# Reading an antibody interface with PEPE_1063

A glutamate on one of the target's helices sits where both chains of an antibody meet, offering its negative charge to their loops. The target is the UPF0346 protein PEPE_1063, and the binder is an antibody Fv. Every interface here is generated by a model, and every effect on binding is predicted from those structures rather than measured.

Target sequence: MKKSFFEYLMTQRNPQPNNEVEEFANQAFFDQVFPKQSRDFDEISKYLELNAGYLQSMSIFDSAWQRYLESEQF

Starting design: VH: QVQLVQSGAEVKKPGSSVKVSCKASGYTFTSFSIHWVRQAPGQGLEWIGVIWLGDGETAYNQKFKGRATITADKSTSTAYMELSSLRSEDTAVYYCARLVKVRGKPIRLFGVWGQGTLVTVSS VL: QIQLTQSPSSLSASVGDRVTITCSASSSVDDMYWYQQKPGKAPKAWIYKTSNLYSGVPSRFSGSGSGTDYTLTISSLQPEDFATYYCQQYGRAQSTFGGGTKVEIK

This is the structural model for those sequences.
Amino acid sequence: MKKSFFEYLMTQRNPQPNNEVEEFANQAFFDQVFPKQSRDFDEISKYLELNAGYLQSMSIFDSAWQRYLESEQF
Amino acid sequence: QVQLVQSGAEVKKPGSSVKVSCKASGYTFTSFSIHWVRQAPGQGLEWIGVIWLGDGETAYNQKFKGRATITADKSTSTAYMELSSLRSEDTAVYYCARLVKVRGKPIRLFGVWGQGTLVTVSS
Amino acid sequence: QIQLTQSPSSLSASVGDRVTITCSASSSVDDMYWYQQKPGKAPKAWIYKTSNLYSGVPSRFSGSGSGTDYTLTISSLQPEDFATYYCQQYGRAQSTFGGGTKVEIK
């Protein structure tokens, strides 16, 4: 069963983050309105662009998305 | 093949409005946002705004907020940008653009552009 | 919001020259994007995420930088490189472009 992006992102949380993706994961954990079931890049990208003040740049999301896509491969 | 084809050139008087169309083909229209960028003669590129086609939400460069309206018609796979209260400074080529994928991965790069629509505002 | 200042605004160089174009941001950005535009044509995607060449871009082009200062370099200028180059940043629900650098051969 394939994970949503949010489900993947929650596996990247780290109390002492080593990179910006882990920091993003930590902050997204507290974002109660994140589209948690979505697997759609454009939907999640739009949400973050309009609502995610905690995200310093969209490049961080793009990196997290790339890791998500790689995690969904055999 | 992914294409964005825009409406033809327009000549407008100050104070009027213009609506430029951008017809998309070769991909699922609702899967990518459409951005609008303009370029005044001899000048650089200026981002106007974006529409996300899944739900029709928009965001605008503050400079154009209140004058620009970006819309879309999903049934015809066409996005529109309307600019009102035209001034001579609005004379420009108006482009629609879409982000691209590299090796199947979406990136924040305008790799697909319409051919541009010249809008001339003169009295 | 973030202003991008390109330098120089124009330059002339000979075939074979090394050309460097700079782009300075008014505040720190994570990445820079670059476009090539020839007269009468729409811009073409050129460099993404600071240093990655888009499909079809010759290897004589490179990009680098971080923070507020970014560069596009052509290691050996060719006649087909005559164009205007724009830097661009993409933020949350906003984007800005630099003013452009016109590269002329000779």

HC and LC mark the binder's heavy and light chains, each numbered sequentially rather than by an antibody convention. Residues without either label belong to the target, including our glutamate, Glu49.

## LC Asp31Asn

LC Asp31, in CDR-L1, hydrogen-bonds to target Ser59. True or false: with asparagine here, the antibody is predicted to bind less well than the starting design.

Prediction: False; it is expected to bind better, and we keep the replacement. The asparagine makes no steady contact, but neighbouring LC Asp30 takes over the bond to Ser59 and is no longer close to Glu20. Reduced repulsion between acids may explain the gain.

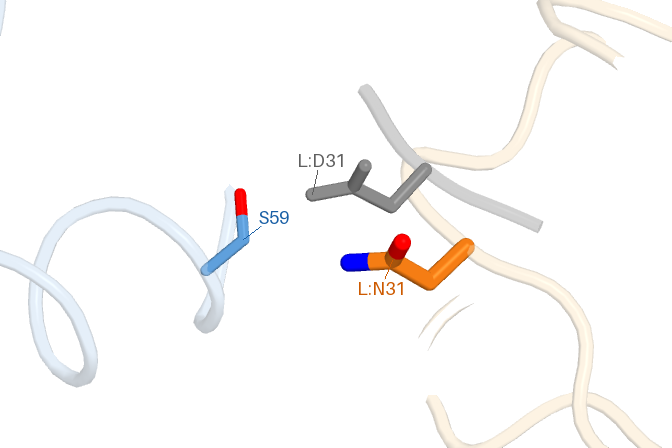
LC Asp31Asn beside target Ser59, with the old side chain gray, the new one orange and the target blue. In every panel, a dashed line is a polar contact in that particular model; a bond that most other predictions lack is treated as absent in the text.

## HC Lys105Thr + HC Arg108Trp + LC Arg92Phe

In CDR-H3, HC Lys105 touches Gln66, while HC Arg108 forms salt bridges with Glu49 and Asp62, bonds to Ser45 and rests against Met58. In CDR-L3, LC Arg92 bonds to the backbone of Ala52 and Leu55. Does this mutant outperform the best design so far in predicted binding?

Prediction: No, it falls far short. It cannot be placed reliably on the target. Losing the HC Arg108 salt bridges is a plausible cause, but the replacements come together.

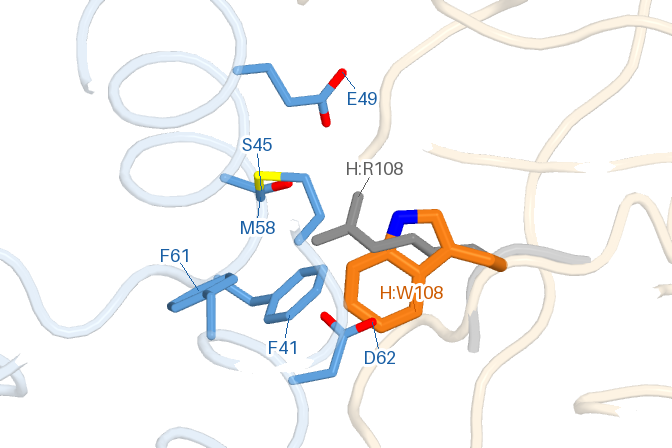
HC Arg108Trp overlaid on the earlier pose, with target Ser45, Glu49, Met58 and Asp62.

## HC Pro106Phe

HC Pro106, in CDR-H3, nestles against the rings of Phe41 and Trp65. Is phenylalanine likely to strengthen binding?

Prediction: No, it is expected to weaken it greatly. No dependable binding arrangement emerges. Proline is compact and restricts the backbone, so a larger ring may crowd this patch or change the loop's shape.

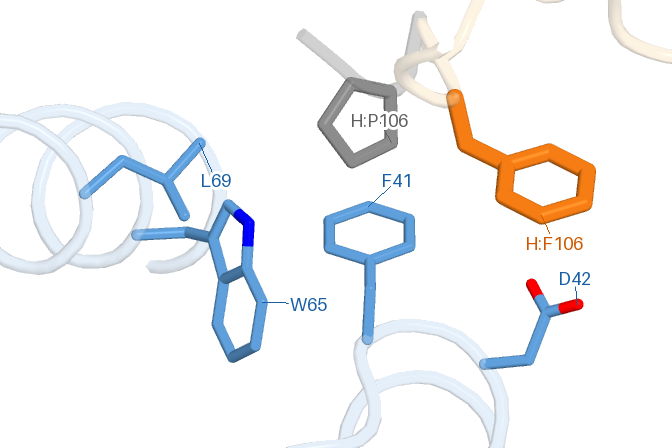
HC Pro106Phe with target Phe41, Asp42, Trp65 and Leu69.

## HC Glu57Trp + HC Pro106Trp + HC Arg108Ile

HC Glu57, in CDR-H2, pairs with Lys46. HC Pro106 meets Phe41 and Trp65, and HC Arg108 bridges Glu49 and Asp62. True or false: with these hydrophobic replacements, modelled binding no longer matches the best design so far.

Prediction: True, and by a wide margin. The antibody's position becomes uncertain. Lost charge pairs and extra bulk at HC 106 could both contribute.

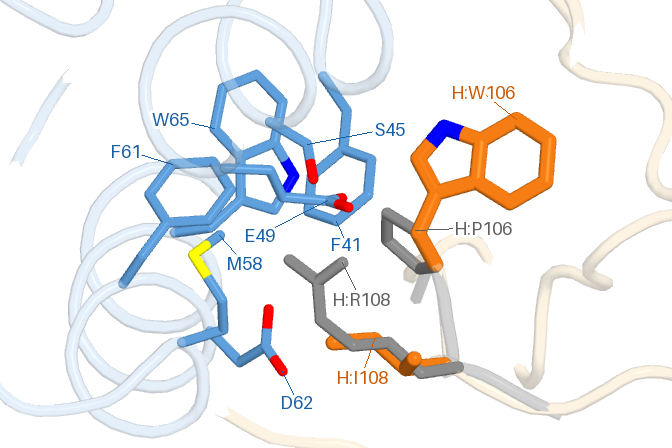
HC Arg108Ile + HC Pro106Trp overlaid on the earlier pose, with target Phe41, Glu49, Asp62 and Trp65.

## HC Asp55Glu

HC Asp55, in CDR-H2, lies against Lys46 in a salt bridge. Glutamate keeps the charge and adds a methylene. Does this mutant outperform the best design so far?

Prediction: No, its computed binding is weaker. The glutamate has no lasting target contact, although HC Trp52 and LC Ala93 now lean on Glu49. The salt bridge apparently depends on length as well as charge.

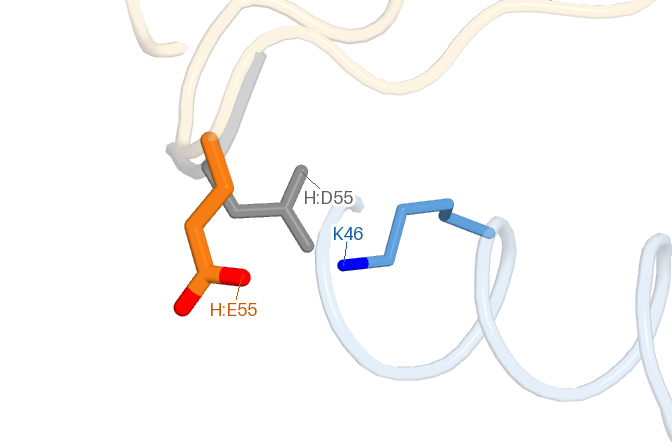
HC Asp55Glu beside target Lys46.

## HC Ser33Arg

HC Ser33, in CDR-H1, only grazes Asp42. Is a long, positively charged arginine likely to strengthen binding?

Prediction: Yes, stronger binding is expected, and we carry it forward. The arginine forms salt bridges with Asp42 and Glu49. Reaching these acids seems to outweigh losses elsewhere, including the LC Tyr90 hydrogen bond to Glu49.

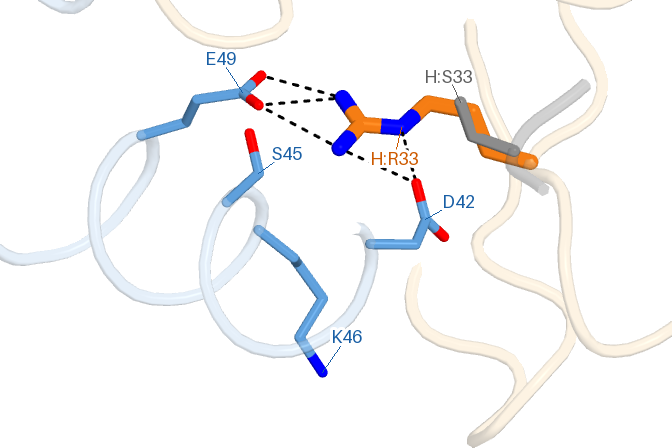
HC Ser33Arg with target Asp42, Ser45, Lys46 and Glu49.

## LC Arg92Gln

LC Arg92 now lies along Glu49 and hydrogen-bonds to the backbone of Leu48, Ala52 and Leu55. True or false: with glutamine, predicted binding falls below the best design so far.

Prediction: True, it is expected to bind less well. Glutamine merely brushes Leu48 and Glu49. It is probably too short to reach the backbone carbonyls and offers little in exchange.

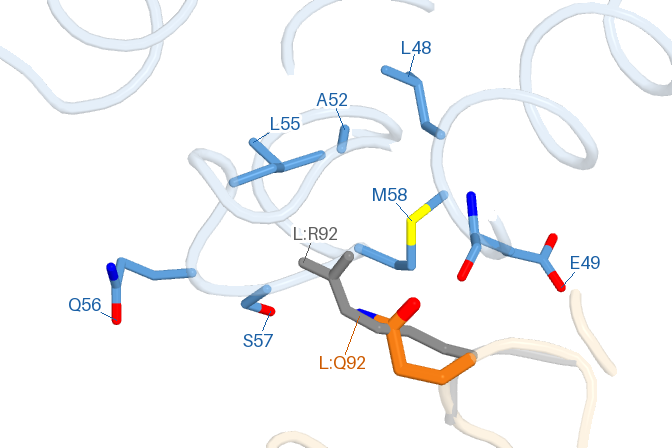
LC Arg92Gln with target Leu48, Glu49, Ala52 and Leu55.

## LC Asp30Tyr

LC Asp30, in CDR-L1, hydrogen-bonds to Ser57 and Ser59. Does the tyrosine mutant outperform the best design so far?

Prediction: No, it underperforms in modelled binding. The ring rests against Glu20, Ser57 and Ile60, but the serine bonds disappear and the backbone bonds made by LC Arg92 rearrange. These serine hydroxyls seem better served by a small hydrogen-bond acceptor.

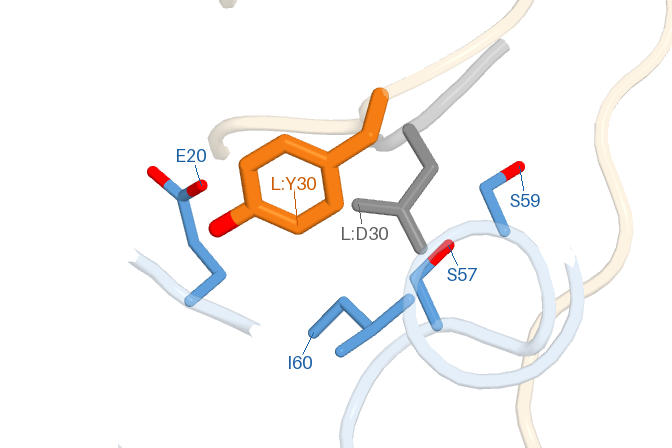
LC Asp30Tyr with target Glu20, Ser57, Ser59 and Ile60, the old binder overlaid on the new pose.

## LC Arg92Phe

Return to LC Arg92 and its bonds to the backbone of Leu48, Ala52 and Leu55. Is phenylalanine, on its own, likely to strengthen binding?

Prediction: No, the computed effect is about neutral, so arginine stays. The ring spreads across Glu49 and the stretch from Leu55 to Met58. Broad surface contact apparently compensates for the lost hydrogen bonds, something glutamine does not manage.

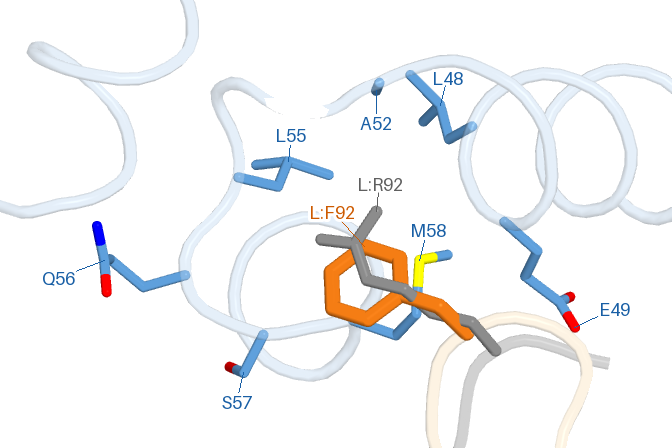
LC Arg92Phe with target Glu49, Leu55, Gln56, Ser57 and Met58.

## HC Arg33His + HC Pro106Glu + LC Ala93Tyr

HC Arg33 pairs with Asp42 and Glu49, HC Pro106 touches Phe41 and Trp65, and the backbone of LC Ala93, in CDR-L3, bonds to Glu49. True or false: this mutant is predicted to bind less well than the best design so far.

Prediction: True, far less well. The model finds no convincing placement. Histidine is shorter than arginine and mostly uncharged, while glutamate brings charge to an aromatic patch. Either could hurt, as could the tyrosine's bulk.

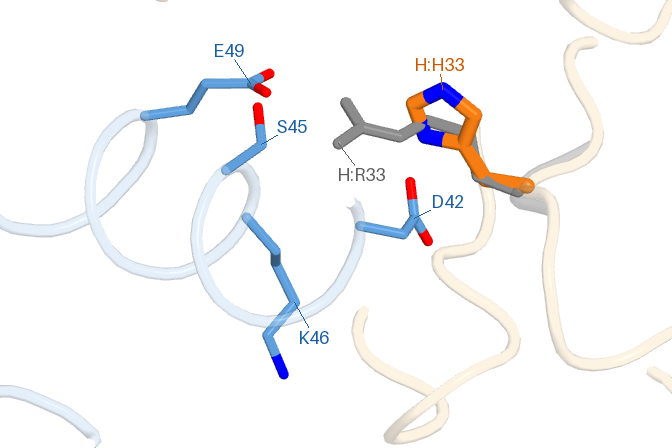
HC Arg33His overlaid on the earlier pose, with target Asp42, Ser45, Lys46 and Glu49.

## LC Ala93Leu

LC Ala93 holds Glu49 through its backbone. Does the leucine mutant outperform the best design so far?

Prediction: No, their computed binding is alike, and alanine stays. Leucine scarcely meets Glu49. Elsewhere, HC Glu57 gains contact with Leu50 while HC Arg33 loses its bridge to Asp42, among other shifts that may cancel out.

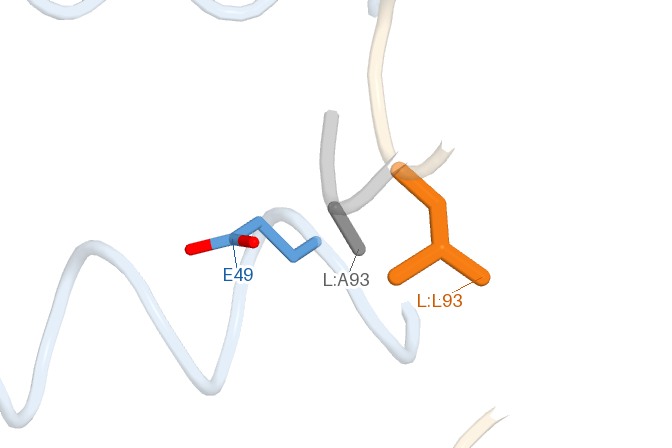
LC Ala93Leu beside target Glu49, the old binder overlaid on the new pose.

## LC Asp30Ile + LC Arg92Lys + LC Ser95Thr

LC Asp30 bonds to Ser57 and Ser59, and LC Arg92 to the target backbone. LC Ser95, in CDR-L3, has no steady partner on the target. Are these replacements likely to strengthen binding?

Prediction: No, they are expected to weaken it. Isoleucine touches Ser59 and Ile60 without hydrogen bonding, lysine keeps the bonds to Ala52 and Leu55 but misses Leu48, and threonine stays unengaged. The lost serine bonds are a reasonable suspect, echoing LC Asp30Tyr, though this mutant cannot isolate them.

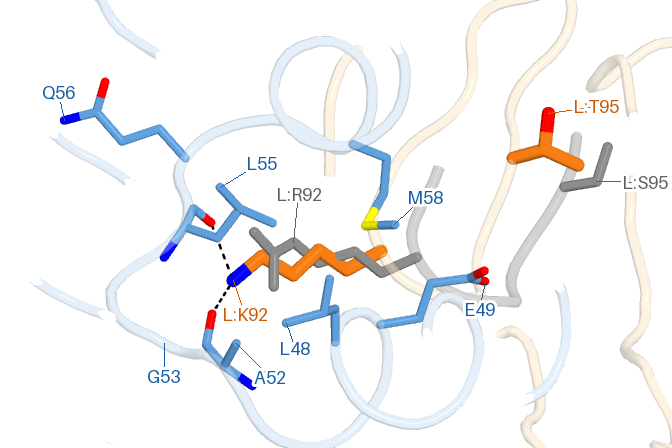
LC Arg92Lys + LC Ser95Thr with target Leu48, Glu49, Ala52 and Leu55.

## HC Leu99Arg + HC Gly104Arg + LC Arg92Phe

In CDR-H3, HC Leu99 makes no lasting target contact and HC Gly104 just skims Leu69. LC Arg92 still bonds to the target backbone. True or false: with these replacements, predicted binding drops below the best design so far.

Prediction: False; it is expected to bind better, and all three are kept. HC Arg99 touches Phe41 and pairs with Asp42, which HC Arg33 releases. HC Arg104 pairs with Glu72, rests on Leu69 and makes backbone-mediated bonds with Trp65 and Arg39, despite the latter's like charge. LC Phe92 again covers Glu49 and Leu55 through Met58. Since that replacement is neutral alone, the gain probably comes from one or both new arginines.

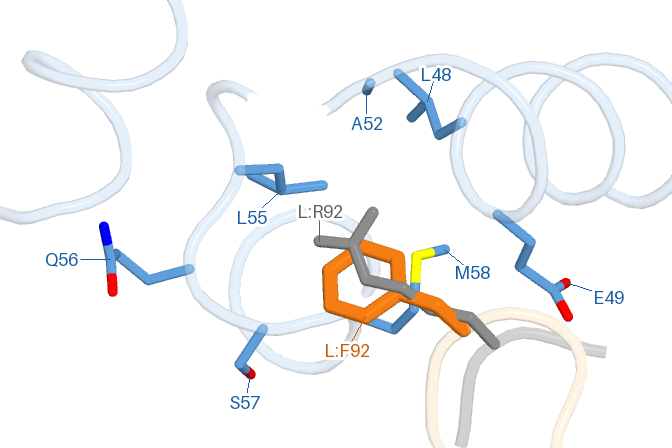
LC Arg92Phe with target Glu49 and Leu55 through Met58.

## HC Trp52Glu

HC Trp52, in CDR-H2, lies against Lys46 and Leu50. Does a mutant with glutamate beside that lysine outperform the best design so far?

Prediction: No, its modelled binding is far weaker. No trustworthy complex emerges. A possible charge pair seems a poor substitute for the broad ring covering the leucine and the lysine's hydrocarbon stem.

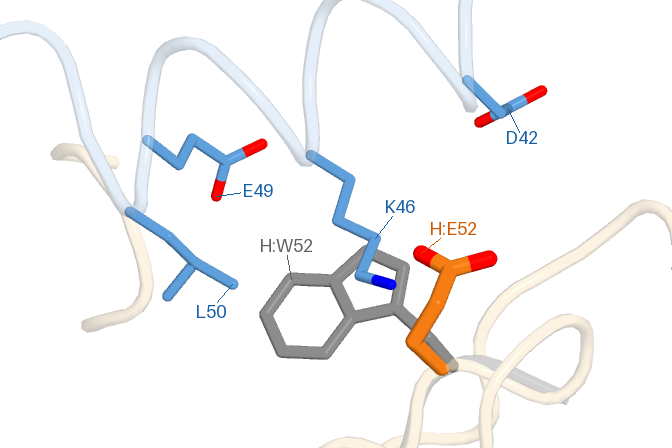
HC Trp52Glu overlaid on the earlier pose, with target Asp42, Lys46, Glu49 and Leu50.

## HC Ser31Lys + HC Asp55Ile + LC Gly91Pro

HC Ser31, in CDR-H1, grazes Asp42, and HC Asp55 pairs with Lys46. LC Gly91, in CDR-L3, lightly meets Glu49 and Met58. Is this combination likely to strengthen binding?

Prediction: No, a large weakening is expected. Lysine gains a salt bridge with Asp40 and isoleucine touches Leu50, but neither HC 55 nor HC Glu57 now pairs with Lys46. That loss may be responsible, though the proline, which makes no steady contact, could also distort its loop.

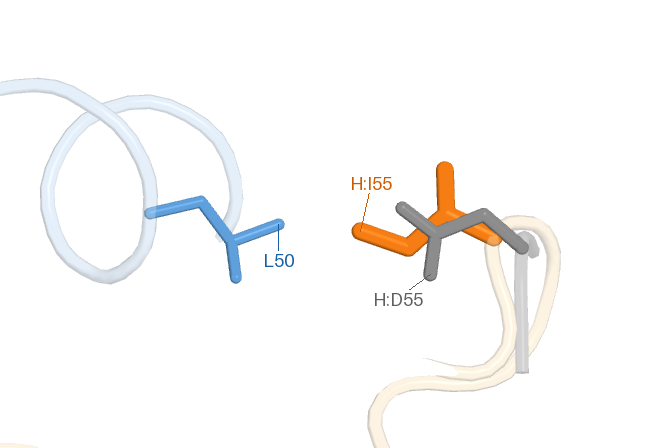
HC Asp55Ile beside target Leu50, the old binder overlaid on the new pose.

## LC Phe92Tyr

LC Phe92 covers Glu49 and Leu55 through Met58. Tyrosine adds a hydroxyl. True or false: this mutant is predicted to bind less well than the best design so far.

Prediction: True, much less well. Tyrosine bonds to the backbone of Leu55 and Gln56 but gives up the broad ring contact. LC Ala93 also loses its bond to Glu49, and HC Arg99 its contact with Phe41. Accommodating the hydroxyl may push the ring out of place.

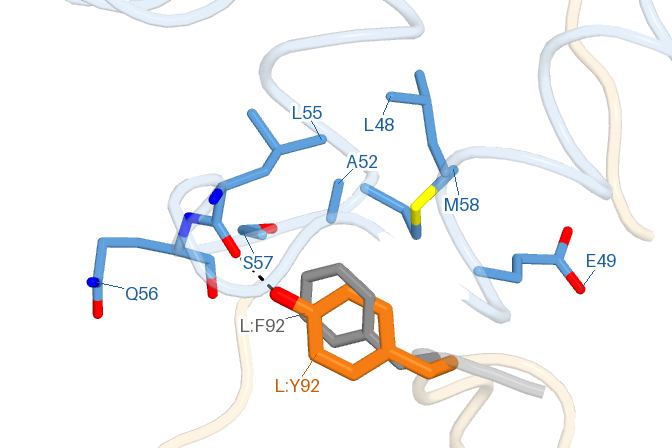
LC Phe92Tyr with target Glu49, Leu55, Gln56 and Met58.

## What does this target want?

The best design overall carries HC Ser33Arg + HC Leu99Arg + HC Gly104Arg + LC Asp31Asn + LC Arg92Phe. It is predicted to bind far better than the start, with a confidently modelled interface.

Final design: VH: QVQLVQSGAEVKKPGSSVKVSCKASGYTFTSFRIHWVRQAPGQGLEWIGVIWLGDGETAYNQKFKGRATITADKSTSTAYMELSSLRSEDTAVYYCARRVKVRRKPIRLFGVWGQGTLVTVSS VL: QIQLTQSPSSLSASVGDRVTITCSASSSVDNMYWYQQKPGKAPKAWIYKTSNLYSGVPSRFSGSGSGTDYTLTISSLQPEDFATYYCQQYGFAQSTFGGGTKVEIK

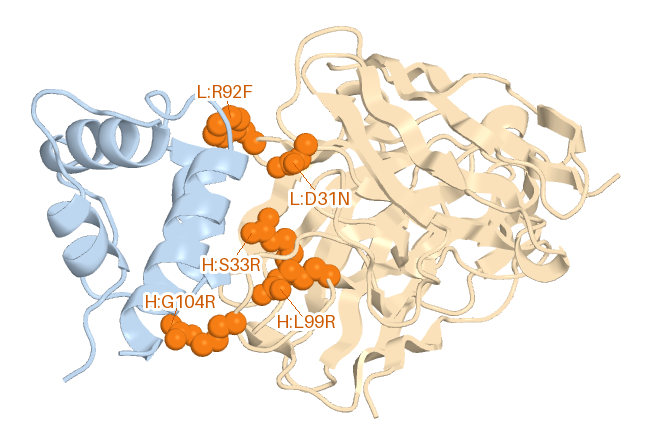
The whole final complex, with the target pale blue, the binder pale orange and side chains that differ from the start as orange spheres.

The predictions favor arginines facing the target's acids: HC 33 at Glu49, HC 108 at Glu49 and Asp62, and, tested only together, HC 99 at Asp42 and HC 104 at Glu72. Around Lys46 they favor acids, a short aspartate at HC 55 alongside HC Glu57.

They also favor closely fitted nonpolar groups, with HC Trp52 over Lys46 and Leu50, and compact HC Pro106 against Phe41 and Trp65. LC 92 accepts either arginine for backbone bonds or phenylalanine for surface contact. Near Ser57 and Ser59, the preferred pairing is LC Asp30 with a neutral asparagine at LC 31, while LC Tyr90 and the backbone of LC Ala93 help hold Glu49.

The predictions argue against bulky rings at HC 106 or LC 30, glutamate at HC 52 or HC 55, glutamine or tyrosine at LC 92, and combinations that strip away salt bridges. Even a conservative replacement deserves a check, since one extra methylene or hydroxyl can weaken predicted binding here.